The target is an adaptor protein ClpS core domain-containing protein from the Patescibacteria group.

Target sequence: MPSAPVTTIHVKTKKTSHDTNGKNSKVVLYNCNCHTFDSVITQLMYATGCTYEAGNRFAHIIHLNGKSTVYTGAQEKCDDVADKLAEIGLIVRITS

Starting minibinder: KSRKEKIEEIAEYLVEHPEAMEEVFNKLQGSDELSDLLFQATYKSKIKLLKKNGAEDGVEEYENMLKMFNQ

Predicted starting complex, target first:
């Protein structure tokens, strides 16, 4: 009985892979005082494939709001994005 | 209202309702110019609010962010 709680909002559910019916997962990046603005932007481009301009907007939103959704998509892709963001110690969660 | 006045009104709203930032800026993804103008206005409104409330501890950080914009 696997019950590895993640820091996500919710527990095990009956999971249907490829829930593309408007039920994508989201990668949420949180503000930290651990990285420069440029390093966050660079990591966002690497992890999500976004443009520099999009990464810059995410970084400003995170700075002003405390967090931002930086990727929305299938759970498997969100896992990959979150892993890449975490490689440099960014604080990241996946939500639904 | 002029474009500048609309941007300033939105920025004042965002300072008081930061949970709306993602939605607002997502709608501006097609215009880097408008996004930059709104970010600048939002930082300015945040500074104004902090000074008005006597909470000057955070002002320098936001003033430094304004210096990073084109100009």
């Amino acid at each position: 009985m696997p019950s590895a709680p993640v820091t996500t909002i919710h527990v095990k559910t009956k999971k249907t892979s490829h829930d593309t019916n408007g039920k994508n997962s989201k990668v949420v990046l949180y503000n930290c005082n651990c990285h420069t603005f440029d390093s966050v932007i660079t990591q966002l481009m690497y992890a999500t494939g976004c443009t520099y301009e999009a990464g810059n907007r995410f970084a400003h939103i995170i700075h002003l709001n405390g967090k931002s959704t930086v990727y929305t998509g299938a759970q498997e892709k969100c896992d990959d994005v979150a892993d890449k963001l975490a490689e440099i110690g960014l604080i990241v969660r996946i939500t639904s | 209202k002029s474009r500048k006045e609309k941007i300033e009104e939105i920025a004042e709203y965002l300072v008081e309702h930061p949970e709306a930032m993602e939605e607002v800026f997502n709608k501006l993804q097609g215009s880097d110019e408008l996004s930059d103008l709104l970010f600048q206005a939002t930082y300015k409104s945040k500074i104004k609010l902090l000074k008005k409330n006597g909470a000057e501890d955070g002002v320098e950080e936001y003033e430094n962010m304004l210096k990073m914009f084109n100009q």

Every structure and binding change described here is a computational prediction, not an experimental observation.

## Met21→Val

The Met21→Val mutant's predicted affinity for the target decreases. In the parent, Met21 on the binder's second helix lies against target Leu64 and Asn65. The shorter valine holds neither, and the pose shifts: binder Phe25 takes over those residues, while binder Glu22 loses its hydrogen bond to the target's Thr69 backbone. The parent is kept.

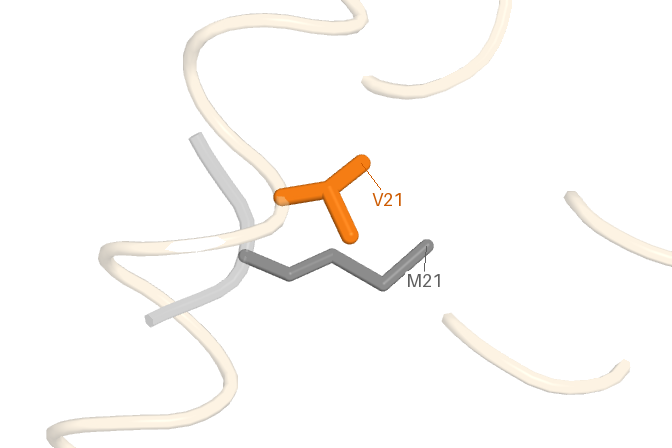
Met21→Val with the parent overlaid on the new pose, old side chain gray and new orange; target residues, blue in these close-ups, are too distant to appear. In every panel, a dashed line is a polar contact in that particular model; the text goes by what most predictions agree on, which may be fewer bonds.

## Met21→Ile

Binder Met21→Ile is a probable impairment to binding in the model. Isoleucine also loses target Leu64 and Asn65, the pose shifts again, and the salt bridge from binder Asp32 to target Arg57 breaks. Since isoleucine is about as large as methionine, the position likely needs a flexible, unbranched reach more than hydrophobic bulk. Met21 stays.

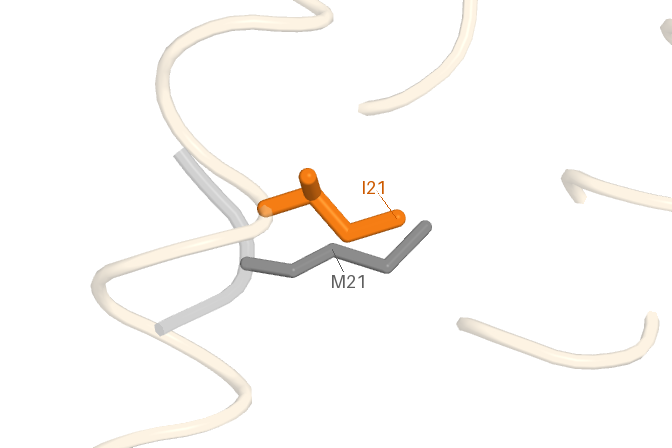
Met21→Ile with the parent overlaid on the new pose and no target residue near enough to show.

## Thr42→Gln

For the Thr42→Gln mutant, computed affinity stays level with the parent's. Either side chain rests against target Leu64 from the binder's third helix. Binder Lys46 gains a hold on Leu64 while binder Met21 moves from it to target Ile61, which may amount to an even trade. The swap is not kept.

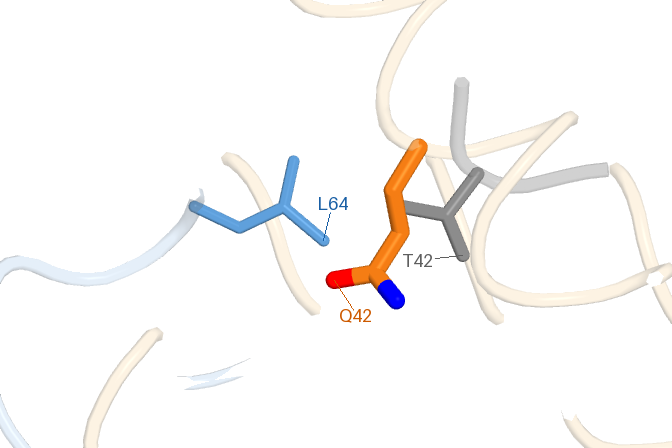
Thr42→Gln beside target Leu64.

## Tyr43→Phe

Applied to this binder, Tyr43→Phe is predicted to be severely detrimental to binding. Tyr43, on the third helix, hydrogen-bonds to target His60 and nestles against His60, His63 and Leu64. The mutant cannot be placed reliably on the target. Only the hydroxyl is removed, which points to the hydrogen bond as an anchor. The parent stands.

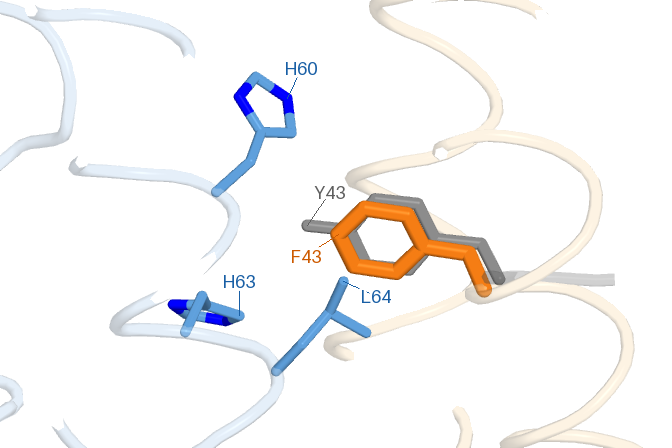
Tyr43→Phe with target His60, His63 and Leu64.

## Glu19→Gln

The prediction for Glu19→Gln is that binding is flat. This residue on the binder's second helix only grazes target Asn65, before and after the swap. Its negative charge appears to matter little at the rim of the interface, and the parent is unchanged.

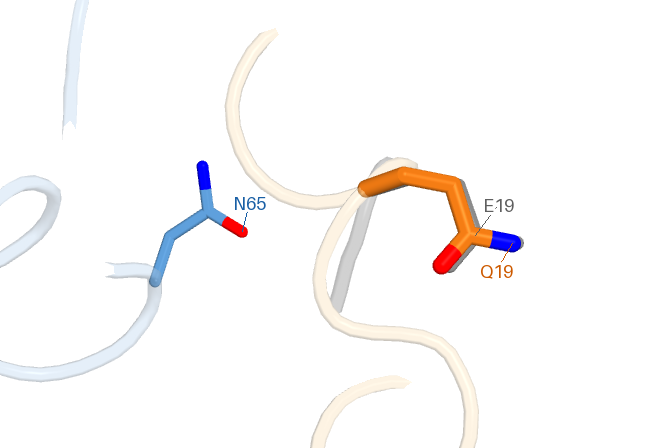
Glu19→Gln near target Asn65.

## Tyr43→Thr

Swapped into the parent, Tyr43→Thr sharply impairs predicted binding, and again no trustworthy pose emerges. Threonine has a hydroxyl, but is probably too short to deliver it to target His60 or to cover His63 and Leu64. Together with the phenylalanine result, this suggests that ring and hydroxyl are needed together. Tyr43 stays.

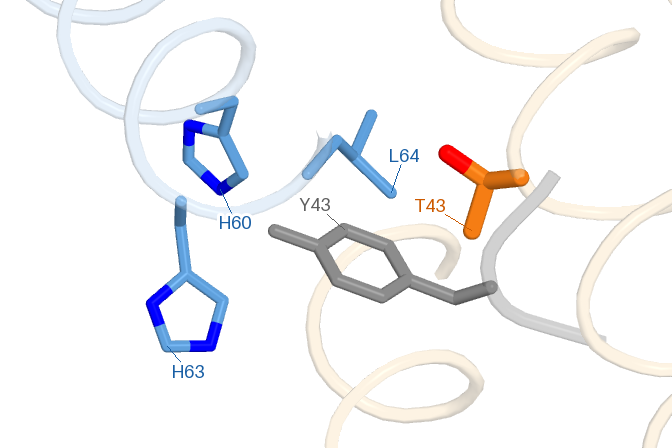
Tyr43→Thr with target His60, His63 and Leu64.

## Glu19→His

The Glu19→His mutant's modelled affinity is maintained. Histidine gives up the glancing contact with target Asn65, and binder Met68 slips off target Phe37, at no evident cost. Binder position 19 looks permissive, but the swap is not adopted.

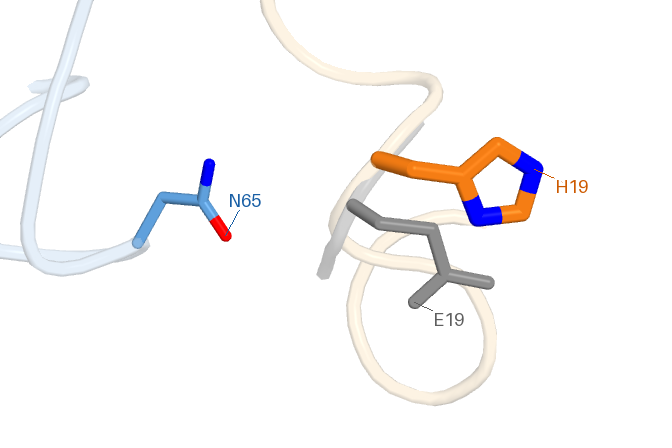
Glu19→His near target Asn65.

## Glu22→Asn

Binder Glu22→Asn is a probable wash for predicted binding. From the second helix, Glu22 reaches a target strand, hydrogen-bonding to Ser68 and the Thr69 backbone. Asparagine keeps this bonding, though it no longer sits snugly against Ser68. A shorter, neutral polar group seems sufficient here. The parent retains Glu22.

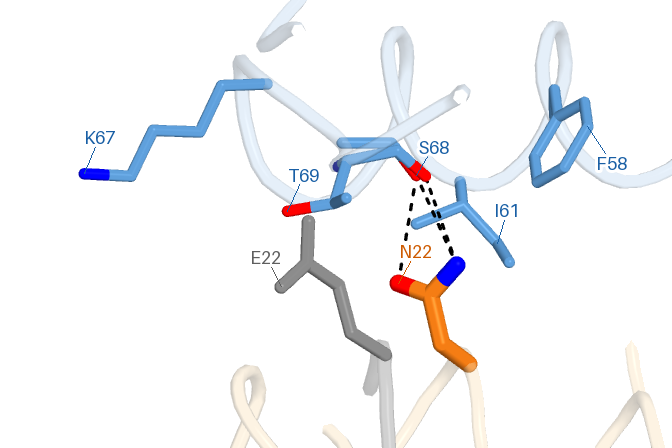
Glu22→Asn with target Ile61, Ser68 and Thr69 among its neighbors.

## Phe39→Met

For the Phe39→Met mutant, predicted affinity holds steady. Phe39, on the binder's third helix, spans target Arg57, His60, Ile61 and Leu64. Methionine covers only Arg57 and His60, and binder Asp32 loses its salt bridge. Binder Lys46 and Tyr62 close in on target Leu64, perhaps compensating. The swap is not carried forward.

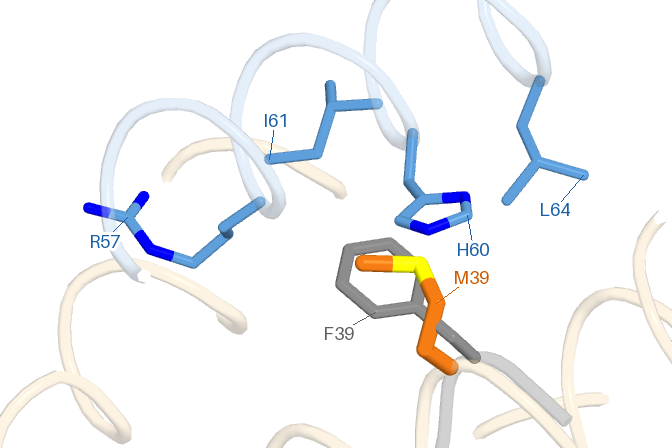
Phe39→Met against target Arg57, His60, Ile61 and Leu64.

## Phe39→Lys

In this binder, Phe39→Lys is predicted to be highly detrimental to binding. The model finds no convincing arrangement for the complex. Lysine resembles the tolerated methionine in shape, so charge is the likely problem: it would sit beside the target's positive Arg57 and hydrophobic Ile61 and Leu64. Phe39 stays.

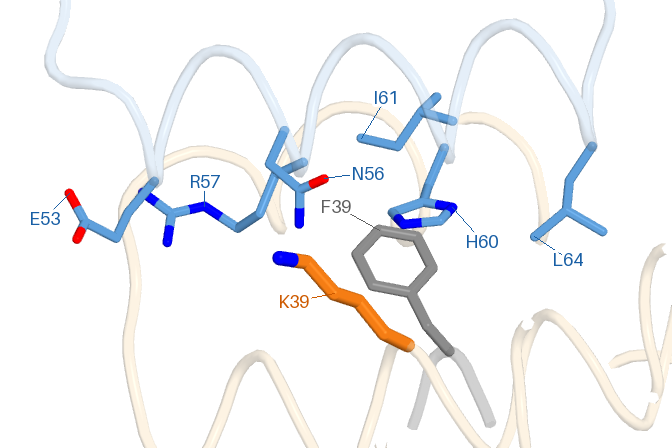
Phe39→Lys overlaid on the parent's pose, with target residues including Arg57, His60, Ile61 and Leu64.

## Phe39→Tyr

The computed call for Phe39→Tyr is that binding is far down. Adding just a hydroxyl to the ring that lies across target Arg57, His60, Ile61 and Leu64 leaves the binder without a dependable pose. The site may have no room or partner for a polar tip, which fits both the lysine and methionine outcomes. The parent is kept.

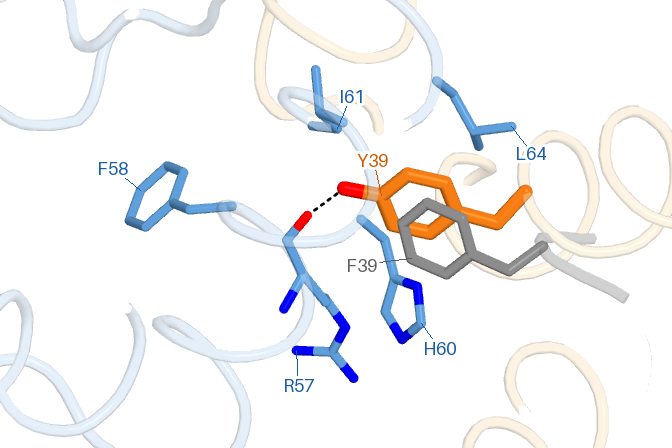
Phe39→Tyr with target residues including Arg57, His60, Ile61 and Leu64.

## Phe25→Ile

Introduced into the parent, Phe25→Ile impairs modelled binding. Phe25, on the binder's second helix, leans on target Ile61, whereas isoleucine meets Asn65 instead. Binder Leu28 and Gln29 fill in at Ile61, but binder Met21 loses target Leu64 and Asn65. The ring may help keep this helix seated, and Phe25 stays.

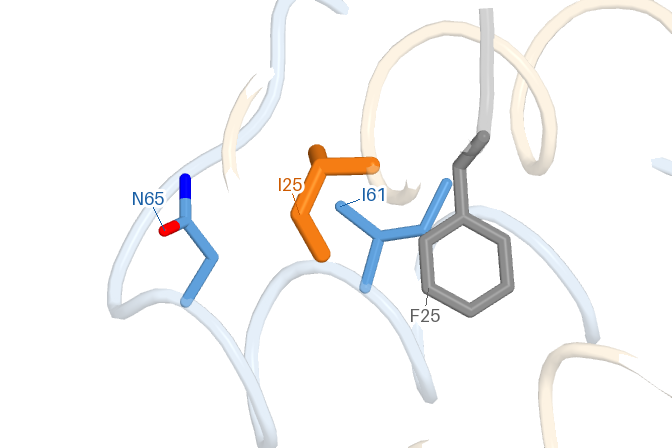
Phe25→Ile with target Ile61 and Asn65, the parent overlaid on the new pose.

## Phe25→Trp

The Phe25→Trp mutant's predicted affinity decreases. Tryptophan still touches target Ile61, and the contacts gained and lost elsewhere do not explain the drop. With both a smaller and a larger replacement faring worse, phenylalanine's size and shape seem the best match, so the parent keeps it.

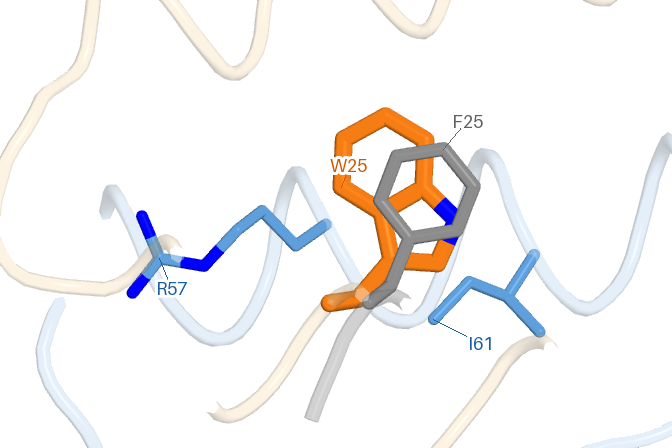
Phe25→Trp with target Arg57 and Ile61.

## Ser35→Ala

Binder Ser35→Ala is a probable improvement in computed binding. Both residues only brush target Arg57 from the third helix. Elsewhere, binder Met21 gains target Ile61 and binder Met68 leaves target Phe37. These changes offer no clear cause, though alanine's stronger helix preference may steady the helix carrying Phe39 and Tyr43. This mutant becomes the parent.

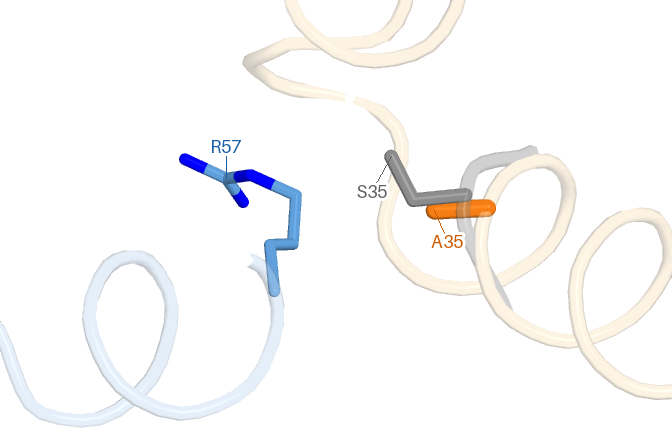
Ser35→Ala near target Arg57.

## Met68→Leu

For the Met68→Leu mutant, predicted affinity stays level with the parent's. In this parent, Met68 on the binder's fourth helix has no lasting contact with the target, and leucine makes none either. Its intermittent contact with target Phe37 appears dispensable. The swap is dropped.

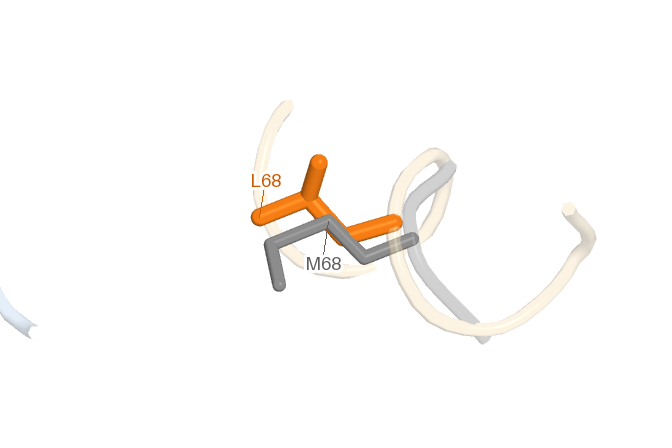
Met68→Leu, with no target residue close enough to show.

## Tyr62→Asn

Applied to the parent, Tyr62→Asn is predicted to be beneficial for binding. Tyr62, on the binder's fourth helix, touches target His63 and hydrogen-bonds to its backbone, while asparagine makes no persistent target contact. Meanwhile binder Glu22 gains a hydrogen bond to target Ser68, binder Met68 returns to target Phe37, and binder Pro18 trades a backbone hydrogen bond to target Asn65 for packing. Removing the ring may let the rest of the interface settle. This mutant, carrying Ala35 and Asn62, is the new parent.

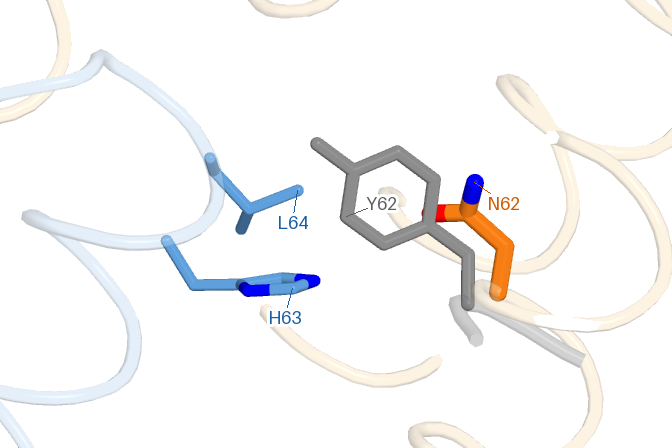
Tyr62→Asn near target His63 and Leu64.

## Glu22→Asp

The prediction for Glu22→Asp is that binding is up. Like glutamate, aspartate lies against target Ser68 and hydrogen-bonds to it and to the Thr69 backbone, so the contacts alone do not explain the gain. A shorter carboxylate may hold that geometry with less flexibility to lose. The similarly short asparagine was neutral, hinting that charge also helps, though it was tried in an earlier parent. Asp22 joins the parent.

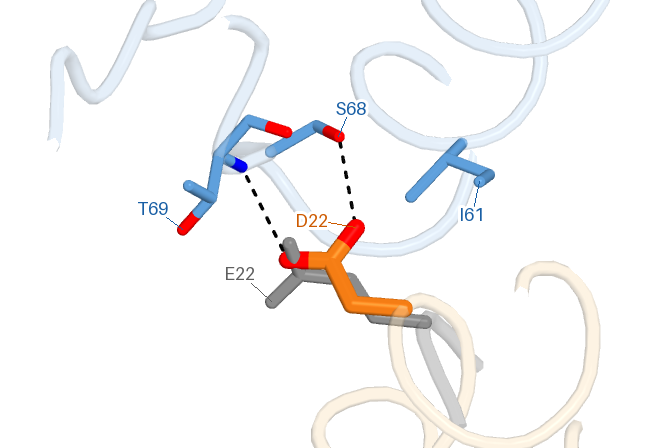
Glu22→Asp with target Ile61, Ser68 and Thr69.

## Ser31→Asp

Swapped into the parent, Ser31→Asp does not appreciably alter predicted binding. The position lies in the loop between the binder's second and third helices, and neither residue engages the target consistently. The added charge apparently finds no partner, and Ser31 stays.

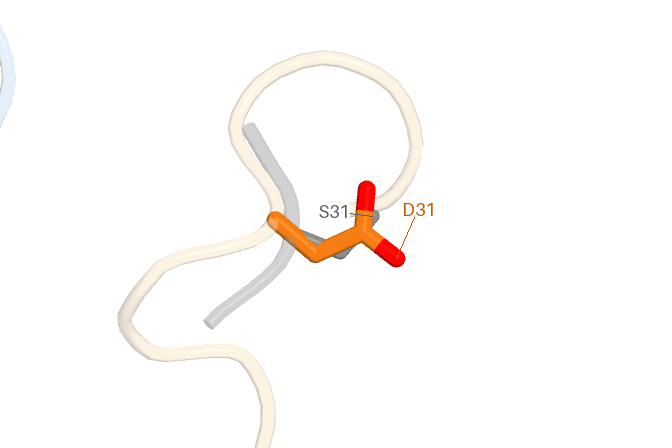
Ser31→Asp, with no target residue within drawing distance.

## The resulting design

The best design combines Ser35→Ala, Tyr62→Asn and Glu22→Asp. Its interface is modelled with confidence, and its predicted binding is far better than the starting binder's.

Final sequence: KSRKEKIEEIAEYLVEHPEAMDEVFNKLQGSDELADLLFQATYKSKIKLLKKNGAEDGVEENENMLKMFNQ

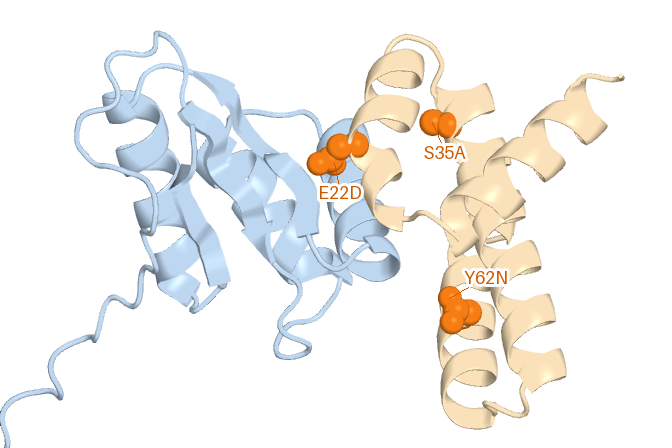
The final complex, with the target pale blue, the binder pale orange and the side chains that differ from the start as orange spheres.

## What the target wants

The predictions favor a binder that covers the target's helical face at Arg57, His60, Ile61, His63 and Leu64. Binder position 43 needs tyrosine, whose ring and hydroxyl both engage target His60. Position 39 needs a nonpolar side chain, phenylalanine or methionine. On the binder's second helix, methionine at 21 and phenylalanine at 25 best suit target Ile61 and Leu64, and aspartate at 22 is favored for hydrogen bonding to target Ser68 and Thr69.

Alanine at binder position 35 and asparagine at 62 are also favored, though neither grips the target. Positions 19, 31, 42 and 68 tolerate the swaps tried. Binder Asp32 pairs with target Arg57, Glu61 with His63, Met65 with Phe37 and His63, and Phe69 with His60, but these residues were never swapped, so their importance is untested.

The predictions argue most strongly against losing Tyr43's hydroxyl or ring, or putting a positive charge or polar tip at binder position 39. They also disfavor β-branched residues at 21, and isoleucine or tryptophan at 25.